A patch of protein surface that mixes acidic and basic side chains with a few small hydrophobic ones poses an awkward chemical problem. A binder has to cover the greasy spots while finding partners for the charges it strips of water. The patch here was a mostly helical face of a DinB-like domain-containing protein from Planctomycetota, and the binder was a 113-residue nanobody. All structures and binding effects below were computed, and none was measured in a laboratory.

Target sequence: MDVAWMMDRLERFPPVLMALLDSCSQEDALWRPNDDDWSILEIVCHLTDEDLDDFGTRLRLLLESPESDWPKIDPQAAVTERQYRERNLQTTLREFVAVRRTKIGWLRTMVDADYEVEARHPALNHPEHGTMSAGALLASWCAHDALHLRQVAHRLHQLTDFRAGDHDIGYAGDW

Starting nanobody: QVQLQESGGGLVQPGGSLRLSCAASGTTFIFDYMGWYRQAPGKERELVASIGFDGSTDYAESVEGRFTISRDNVKNTLYLQMNSLKPEDTAMYYCRDFRYGSWGQGTQVTVSS

Structure prediction before any mutation:
């Protein structure tokens, strides 16, 4: 696995997200297509917390202290417990940039680490994916950025449809 | 509920130093990432410095080399040592908890001859 390539993707993601959302109003950032879907703001809060609680923390534990237990994560509960809907989008984006930069600073010291080391805790091994290696965790971190970028794009598409009123947007194609 | 209380602001001459403190309390005391923001009159709040529970730090370019963020995890207190202060550092300084999104009330720093 090209570890340097993965680290470069992680480093370059926050500026992309900031550029995509620099003109997004707070009202649009809070907009949900239905009660079960996250708004853009909630997605950005989630990305920040996943750097803090999941990928950044778990990768560090796996590489530095593989015998350690991992803290539990509940992304859906975090929405209310951490007051995502009370936050400001632009503040949250700047905090995401700062957190990711700090995690990358540490990660760049680990370019020569053993990315074949595997998670010891049974709850971290998936029936469909086998054992979780540090390489798989790093690659999953990059993939998680891409999946949430797609989710943000989907919200923007839905928001465009909502704001179009009676004007049909089907000329652009189906999502 | 998280409560944040800033202190240590004041009036200083250019080139002077100040140390800001932020006491953090609440029903849950796990403060992973915290930071200092500042807001000059007519400007938006800007992130000045942040620090993780593990001691890792990040600084705005405008303050790097002059300001030092630190924390005491036993006392749940965040610090900002500000050296070589300039008139453009004049602002209200706010403590912030990234995980719960809490703000302090702010402490005024004024750098003037």

Numbering runs sequentially along each chain, without any antibody scheme. In the starting model, the binder's Y33 in CDR1 lay against target L52, V99 and T102, while its framework Y37 rested on target T91 and hydrogen-bonded to E95. In CDR2, D54 and D58 formed salt bridges with target R60 and R101, respectively. CDR3 contributed R96, F98, R99 and Y100, spread over target D53, R82, R87, E95 and V99.

A script chose the substitutions. Each candidate was built on the best design so far, called the reference, and compared with it.

The first candidate, D32E/F98I, gave a large predicted loss of affinity. The binder's D32 in CDR1 had sat near the like-charged target D53, and F98 had covered target E95 and V99 while its backbone hydrogen-bonded to R87. Glutamate kept the negative charge, and isoleucine replaced a flat ring with a branched chain. No reliable pose emerged, and either substitution could have been responsible.

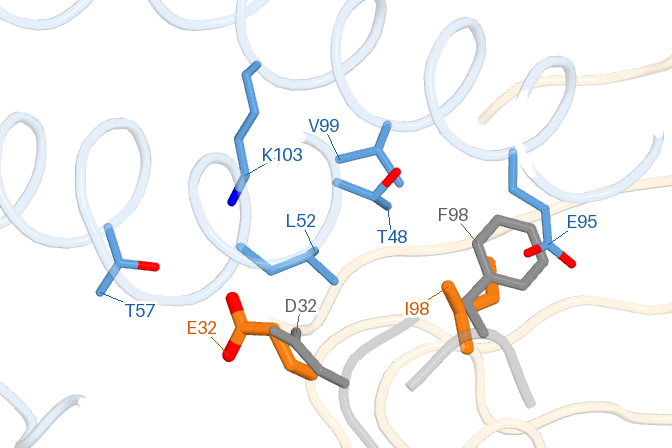
F98I and D32E, with old side chains in gray, new ones in orange, and target residues including L52, E95, V99 and K103 in blue. The close-ups each come from a single predicted structure, whose polar contacts are dashed; the text goes by what most predictions agree on, which may be fewer bonds.

The T57R/Y100L variant was predicted to bind much worse. The binder's T57 in CDR2 had only grazed target T102, whereas Y100 had lain against target R82. The pair brought in a long cation and removed an aromatic ring, and the model could no longer place the nanobody with confidence.

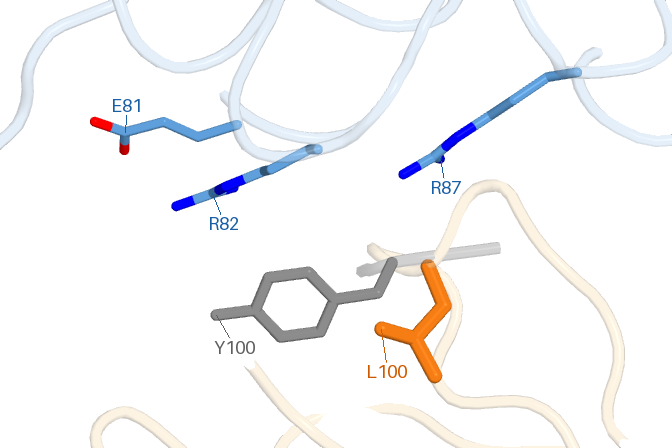
Y100L beside target E81, R82 and R87.

Putting R99S onto the reference loosened its predicted grip. The binder's arginine had formed a salt bridge with target D53, packed against R82 despite their shared charge, and made a backbone hydrogen bond to R87. With serine, the nanobody adopted a different pose, in which this residue's backbone bonded to target K103. Arginine's reach and charge presumably helped fix the original orientation.

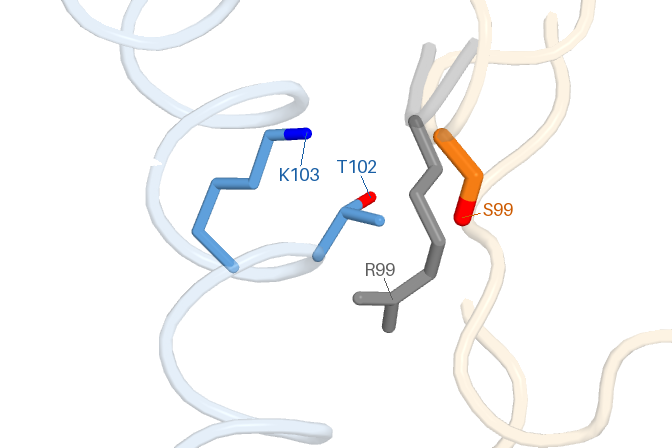
R99S near target T102 and K103, with the old binder laid onto the new pose.

With D32T/F98L in place, the binder appeared to fall far short of the reference in predicted binding. Threonine removed the charge near target D53, which might have been expected to help, but leucine took away the ring over target E95 and V99. No convincing complex formed, so any benefit at position 32 was impossible to see.

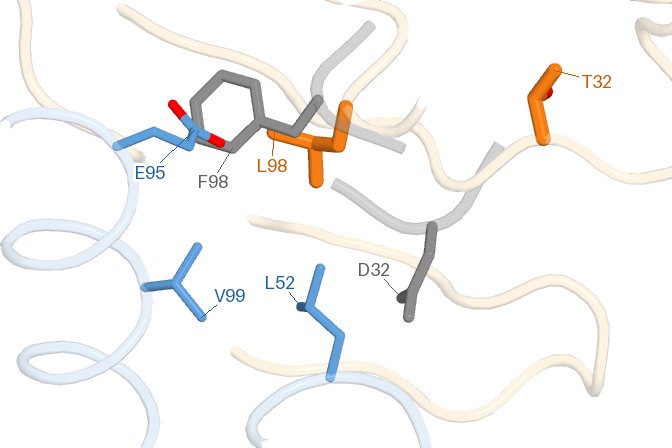
F98L and D32T with target L52, E95 and V99.

For G101E, the predicted effect on binding was strongly unfavorable. This CDR3 glycine had just brushed target R87, so an acid might have seemed a natural partner, yet the variant found no dependable pose. That light contact does not explain the result, though the loop may have needed glycine's small size or backbone freedom.

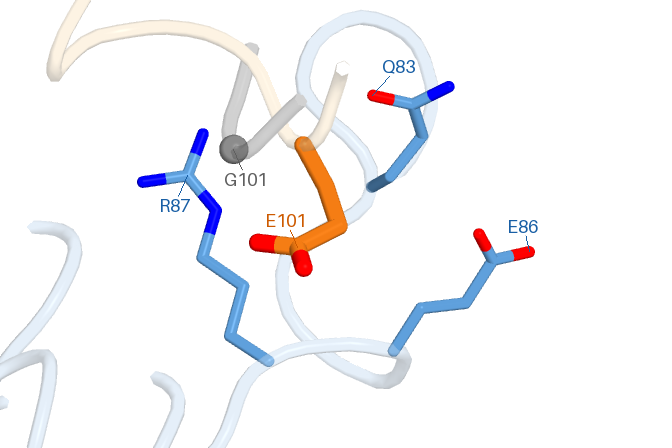
G101E near target Q83, E86 and R87.

The D54I variant was predicted to lose much of its affinity. The binder's aspartate had paired with target R60, and isoleucine offered that arginine neither a countercharge nor a hydrogen bond acceptor. This one substitution left the docking uncertain, suggesting that the salt bridge was an anchor.

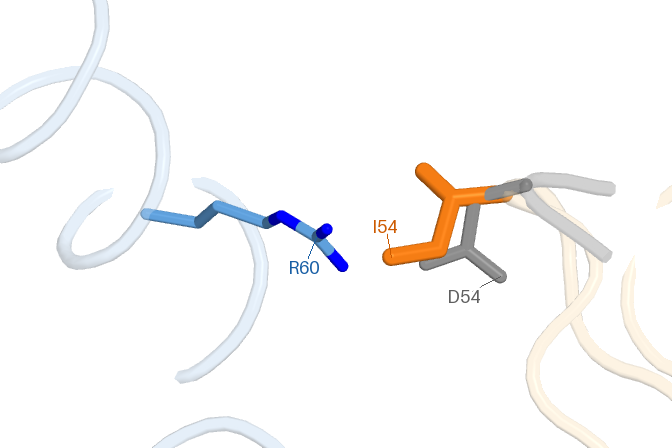
D54I by target R60, with the variant laid onto the earlier design's pose.

Y100L on its own produced a predicted drop in affinity. Where the binder's tyrosine had packed against target R82, leucine only skimmed R82 and R87. An aromatic face can lie along an arginine in a way that leucine cannot, which may explain the loss. The result was milder than for T57R/Y100L, implying that T57R had added harm in that pair.

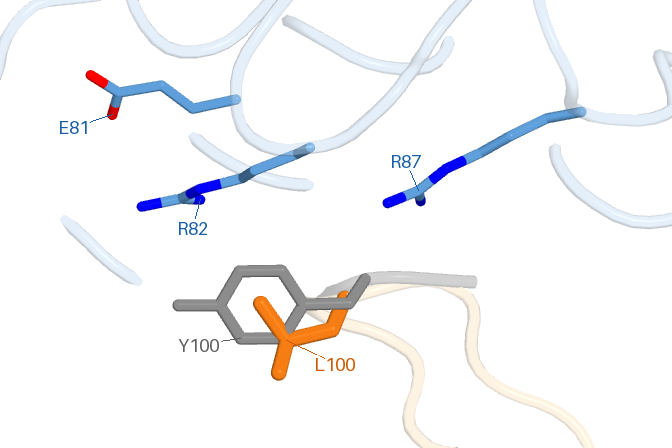
Y100L with target E81, R82 and R87.

The D54E/G101H candidate was expected to bind far less well. Glutamate preserved the charge facing target R60 but lengthened the side chain, while histidine put a ring where glycine had lightly met target R87. There was no trustworthy pose. Since the binder's position 101 had already proved sensitive, this did not show whether E54 alone would be tolerated.

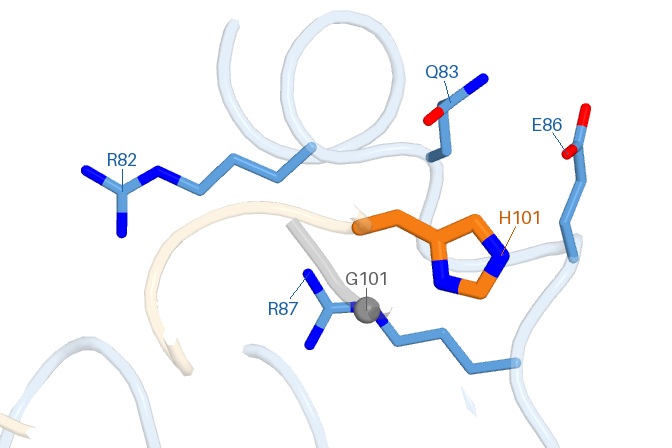
G101H among target R82, Q83, E86 and R87.

Adding Y33L/G101P sharply weakened the predicted hold on the target. Leucine shrank the binder side chain covering target L52, V99 and T102, and proline constrained the CDR3 backbone near target R87. The nanobody had no well-defined placement, and the two effects could not be separated.

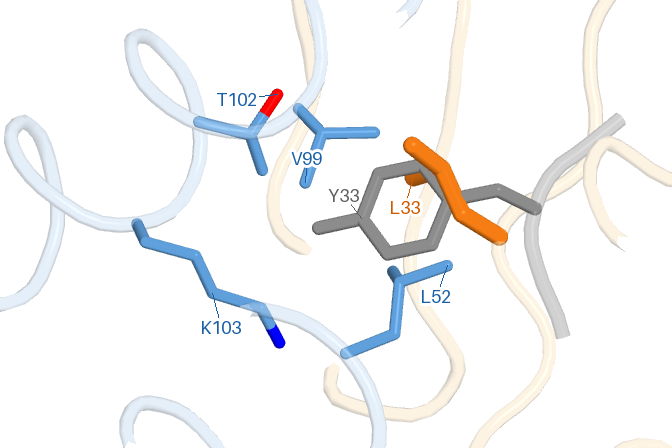
Y33L facing target L52, V99, T102 and K103.

With S50N/F98N, the modelled binder badly underperformed the reference. Its S50 in CDR2 had made only glancing contact with target A98. Asparagine added bulk there, and at position 98 it put a small polar amide in place of the ring on target E95 and V99. Lost hydrophobic cover was a plausible cause, but no credible pose was available to check.

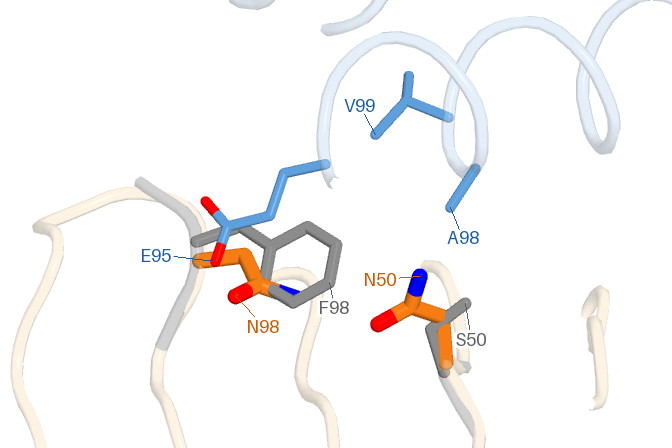
F98N and S50N near target E95, A98 and V99, with the variant laid onto the earlier design's pose.

The computed verdict on F98H/R99T was heavily unfavorable. Histidine kept a ring for target E95 and V99, though a smaller and more polar one, and threonine could not reproduce arginine's salt bridge to target D53. With both neighboring CDR3 residues altered, the model settled on no clear binding mode.

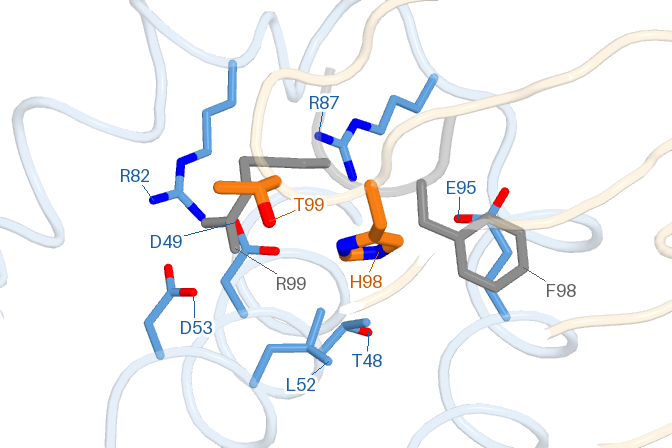
F98H and R99T with target residues including D53, R82, R87 and E95.

The D58A/Y100H variant was expected to lose affinity by a wide margin. Alanine deleted the binder's carboxylate that had paired with target R101, and histidine reduced the aromatic surface available to target R82. Both had been established contacts, and with no reliable pose the blame could not be divided.

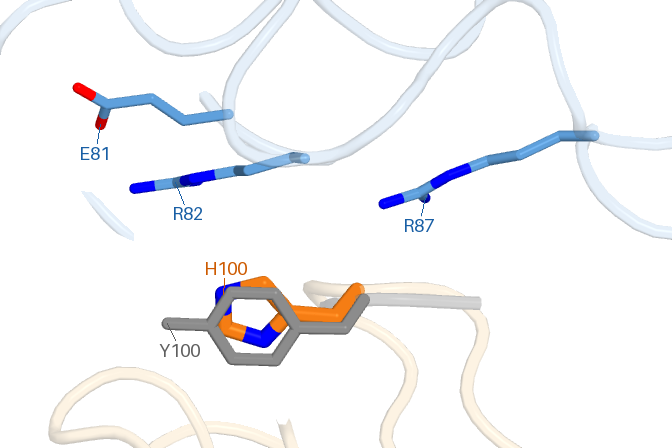
Y100H next to target E81, R82 and R87.

Y33F gave a predicted gain in affinity. Phenylalanine kept the tyrosine's packing on target L52, V99 and T102 and also reached K103. Only a hydroxyl had been removed, so the likely reading is that this largely nonpolar spot preferred a plain ring, with no polar group to desolvate. This candidate became the reference.

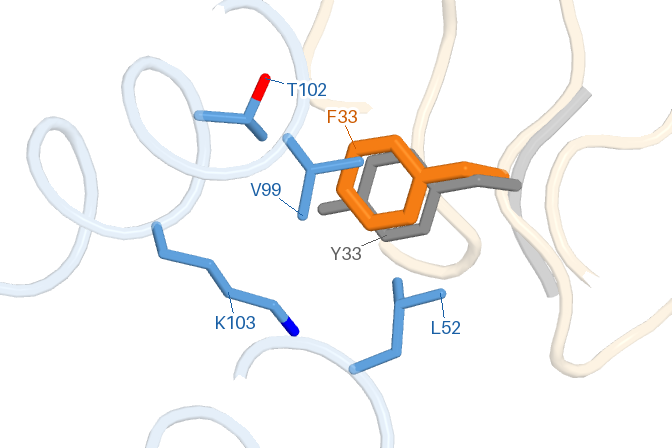
Y33F against target L52, V99, T102 and K103.

The F31I/T57A variant was predicted to bind better than that new reference. Neither the binder's position 31 in CDR1 nor 57 in CDR2 touched the target consistently, before or after. Elsewhere, the binder's R96 regained packing on target E95 that it had shown in the starting model. The contacts offered no direct explanation, although a small adjustment of the loops was possible. Both substitutions were carried forward.

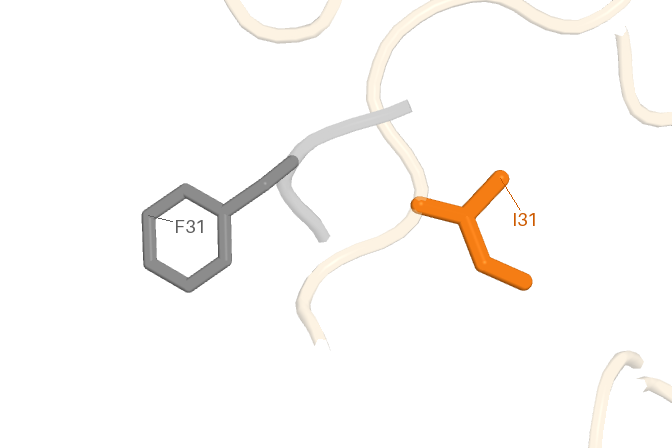
F31I, with the old binder laid onto the new pose and no target residue close enough to be drawn.

Introducing I30D/S56G tightened the predicted grip. The binder's position 30 in CDR1 had no lasting contact as either residue, and position 56 in CDR2 grazed target T102 both before and after. The nearby binder residue D58, however, gained packing on target A98. Glycine may have let CDR2 settle closer, but neither substitution was tested alone. The pair joined the reference.

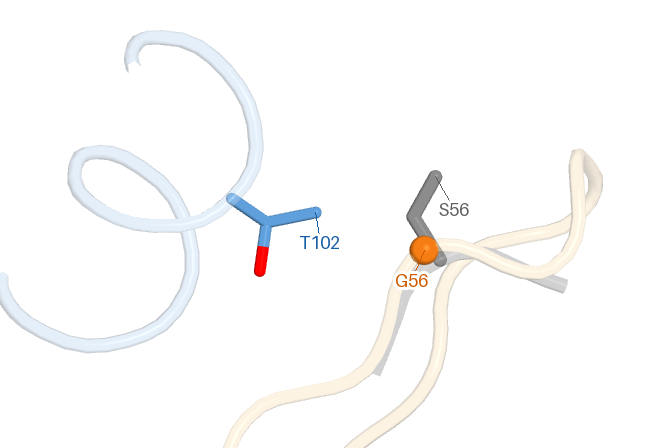
S56G beside target T102.

With G56R/F98S in place, predicted binding fell well below the reference. The new arginine reached target G105 and W106, and serine touched and hydrogen-bonded to target E95, but F98's contacts with V99 and R87 were gone. The rest of the binder shifted too: D32 picked up target L52 and a salt bridge to K103, F33 traded T102 for A98, D58 left A98, and Y100 left R82. The new contacts apparently could not make up for those displaced.

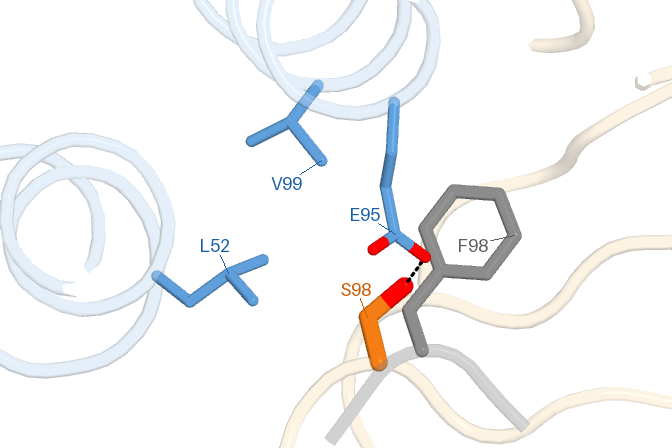
F98S with target L52, E95 and V99.

F33Y/D58Y was judged strongly unfavorable for predicted binding. The restored Y33 still packed on target L52 and V99 but now met T102 through a hydrogen bond. Y58 lay against target A98 and R101, as aspartate had, without the salt bridge. The binder's Y37 also lost its packing on target T91, and D32 again sat near the like-charged D53. Undoing Y33F and removing the ion pair could both have contributed.

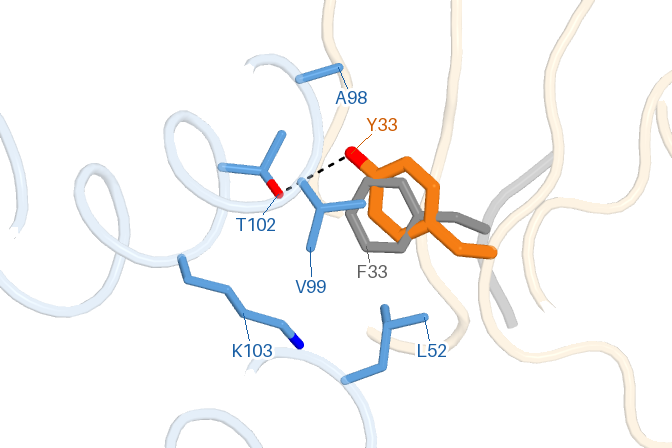
F33Y among target L52, A98, V99, T102 and K103.

The best design overall was therefore I30D/F31I/Y33F/S56G/T57A, which had a confidently modelled interface and was predicted to bind far better than the starting nanobody.

Final nanobody: QVQLQESGGGLVQPGGSLRLSCAASGTTFDIDFMGWYRQAPGKERELVASIGFDGGADYAESVEGRFTISRDNVKNTLYLQMNSLKPEDTAMYYCRDFRYGSWGQGTQVTVSS

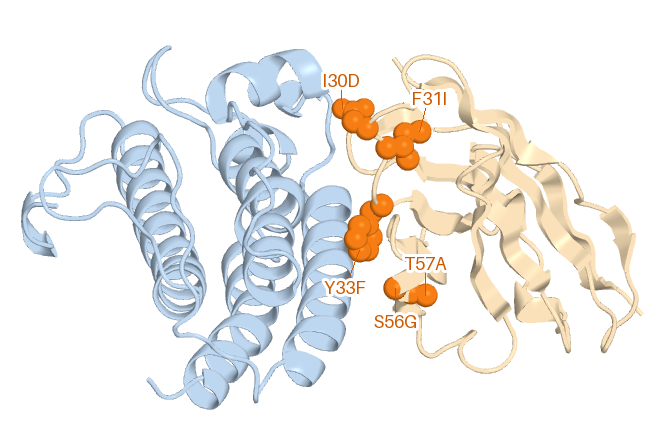
The whole final complex, with the target in pale blue, the binder in pale orange, and side chains that differ from the start as orange spheres.

The predictions favored a binder with aromatic rings over the target's nonpolar spots and complementary charges around them. Phenylalanine at binder position 33 suited target L52, V99 and T102 better than tyrosine, and Y100 suited target R82 better than leucine. F98 covered target E95 and V99, and every candidate replacing it fared much worse, although each carried a second substitution.

Among the binder's charges, single substitutions supported an acid at 54 for target R60 and arginine at 99 for target D53. The case for D58 against target R101 rested on paired changes. The binder's Y37 and R96 both engaged target E95 in the final model but were never varied.

The predictions also favored keeping glycine at binder position 101 and small residues at 56 and 57, the latter only on the evidence of pairs. What they argued against was trading the contact rings for aliphatic or small polar side chains, removing the salt bridges, or adding bulk where the binder only brushed the target.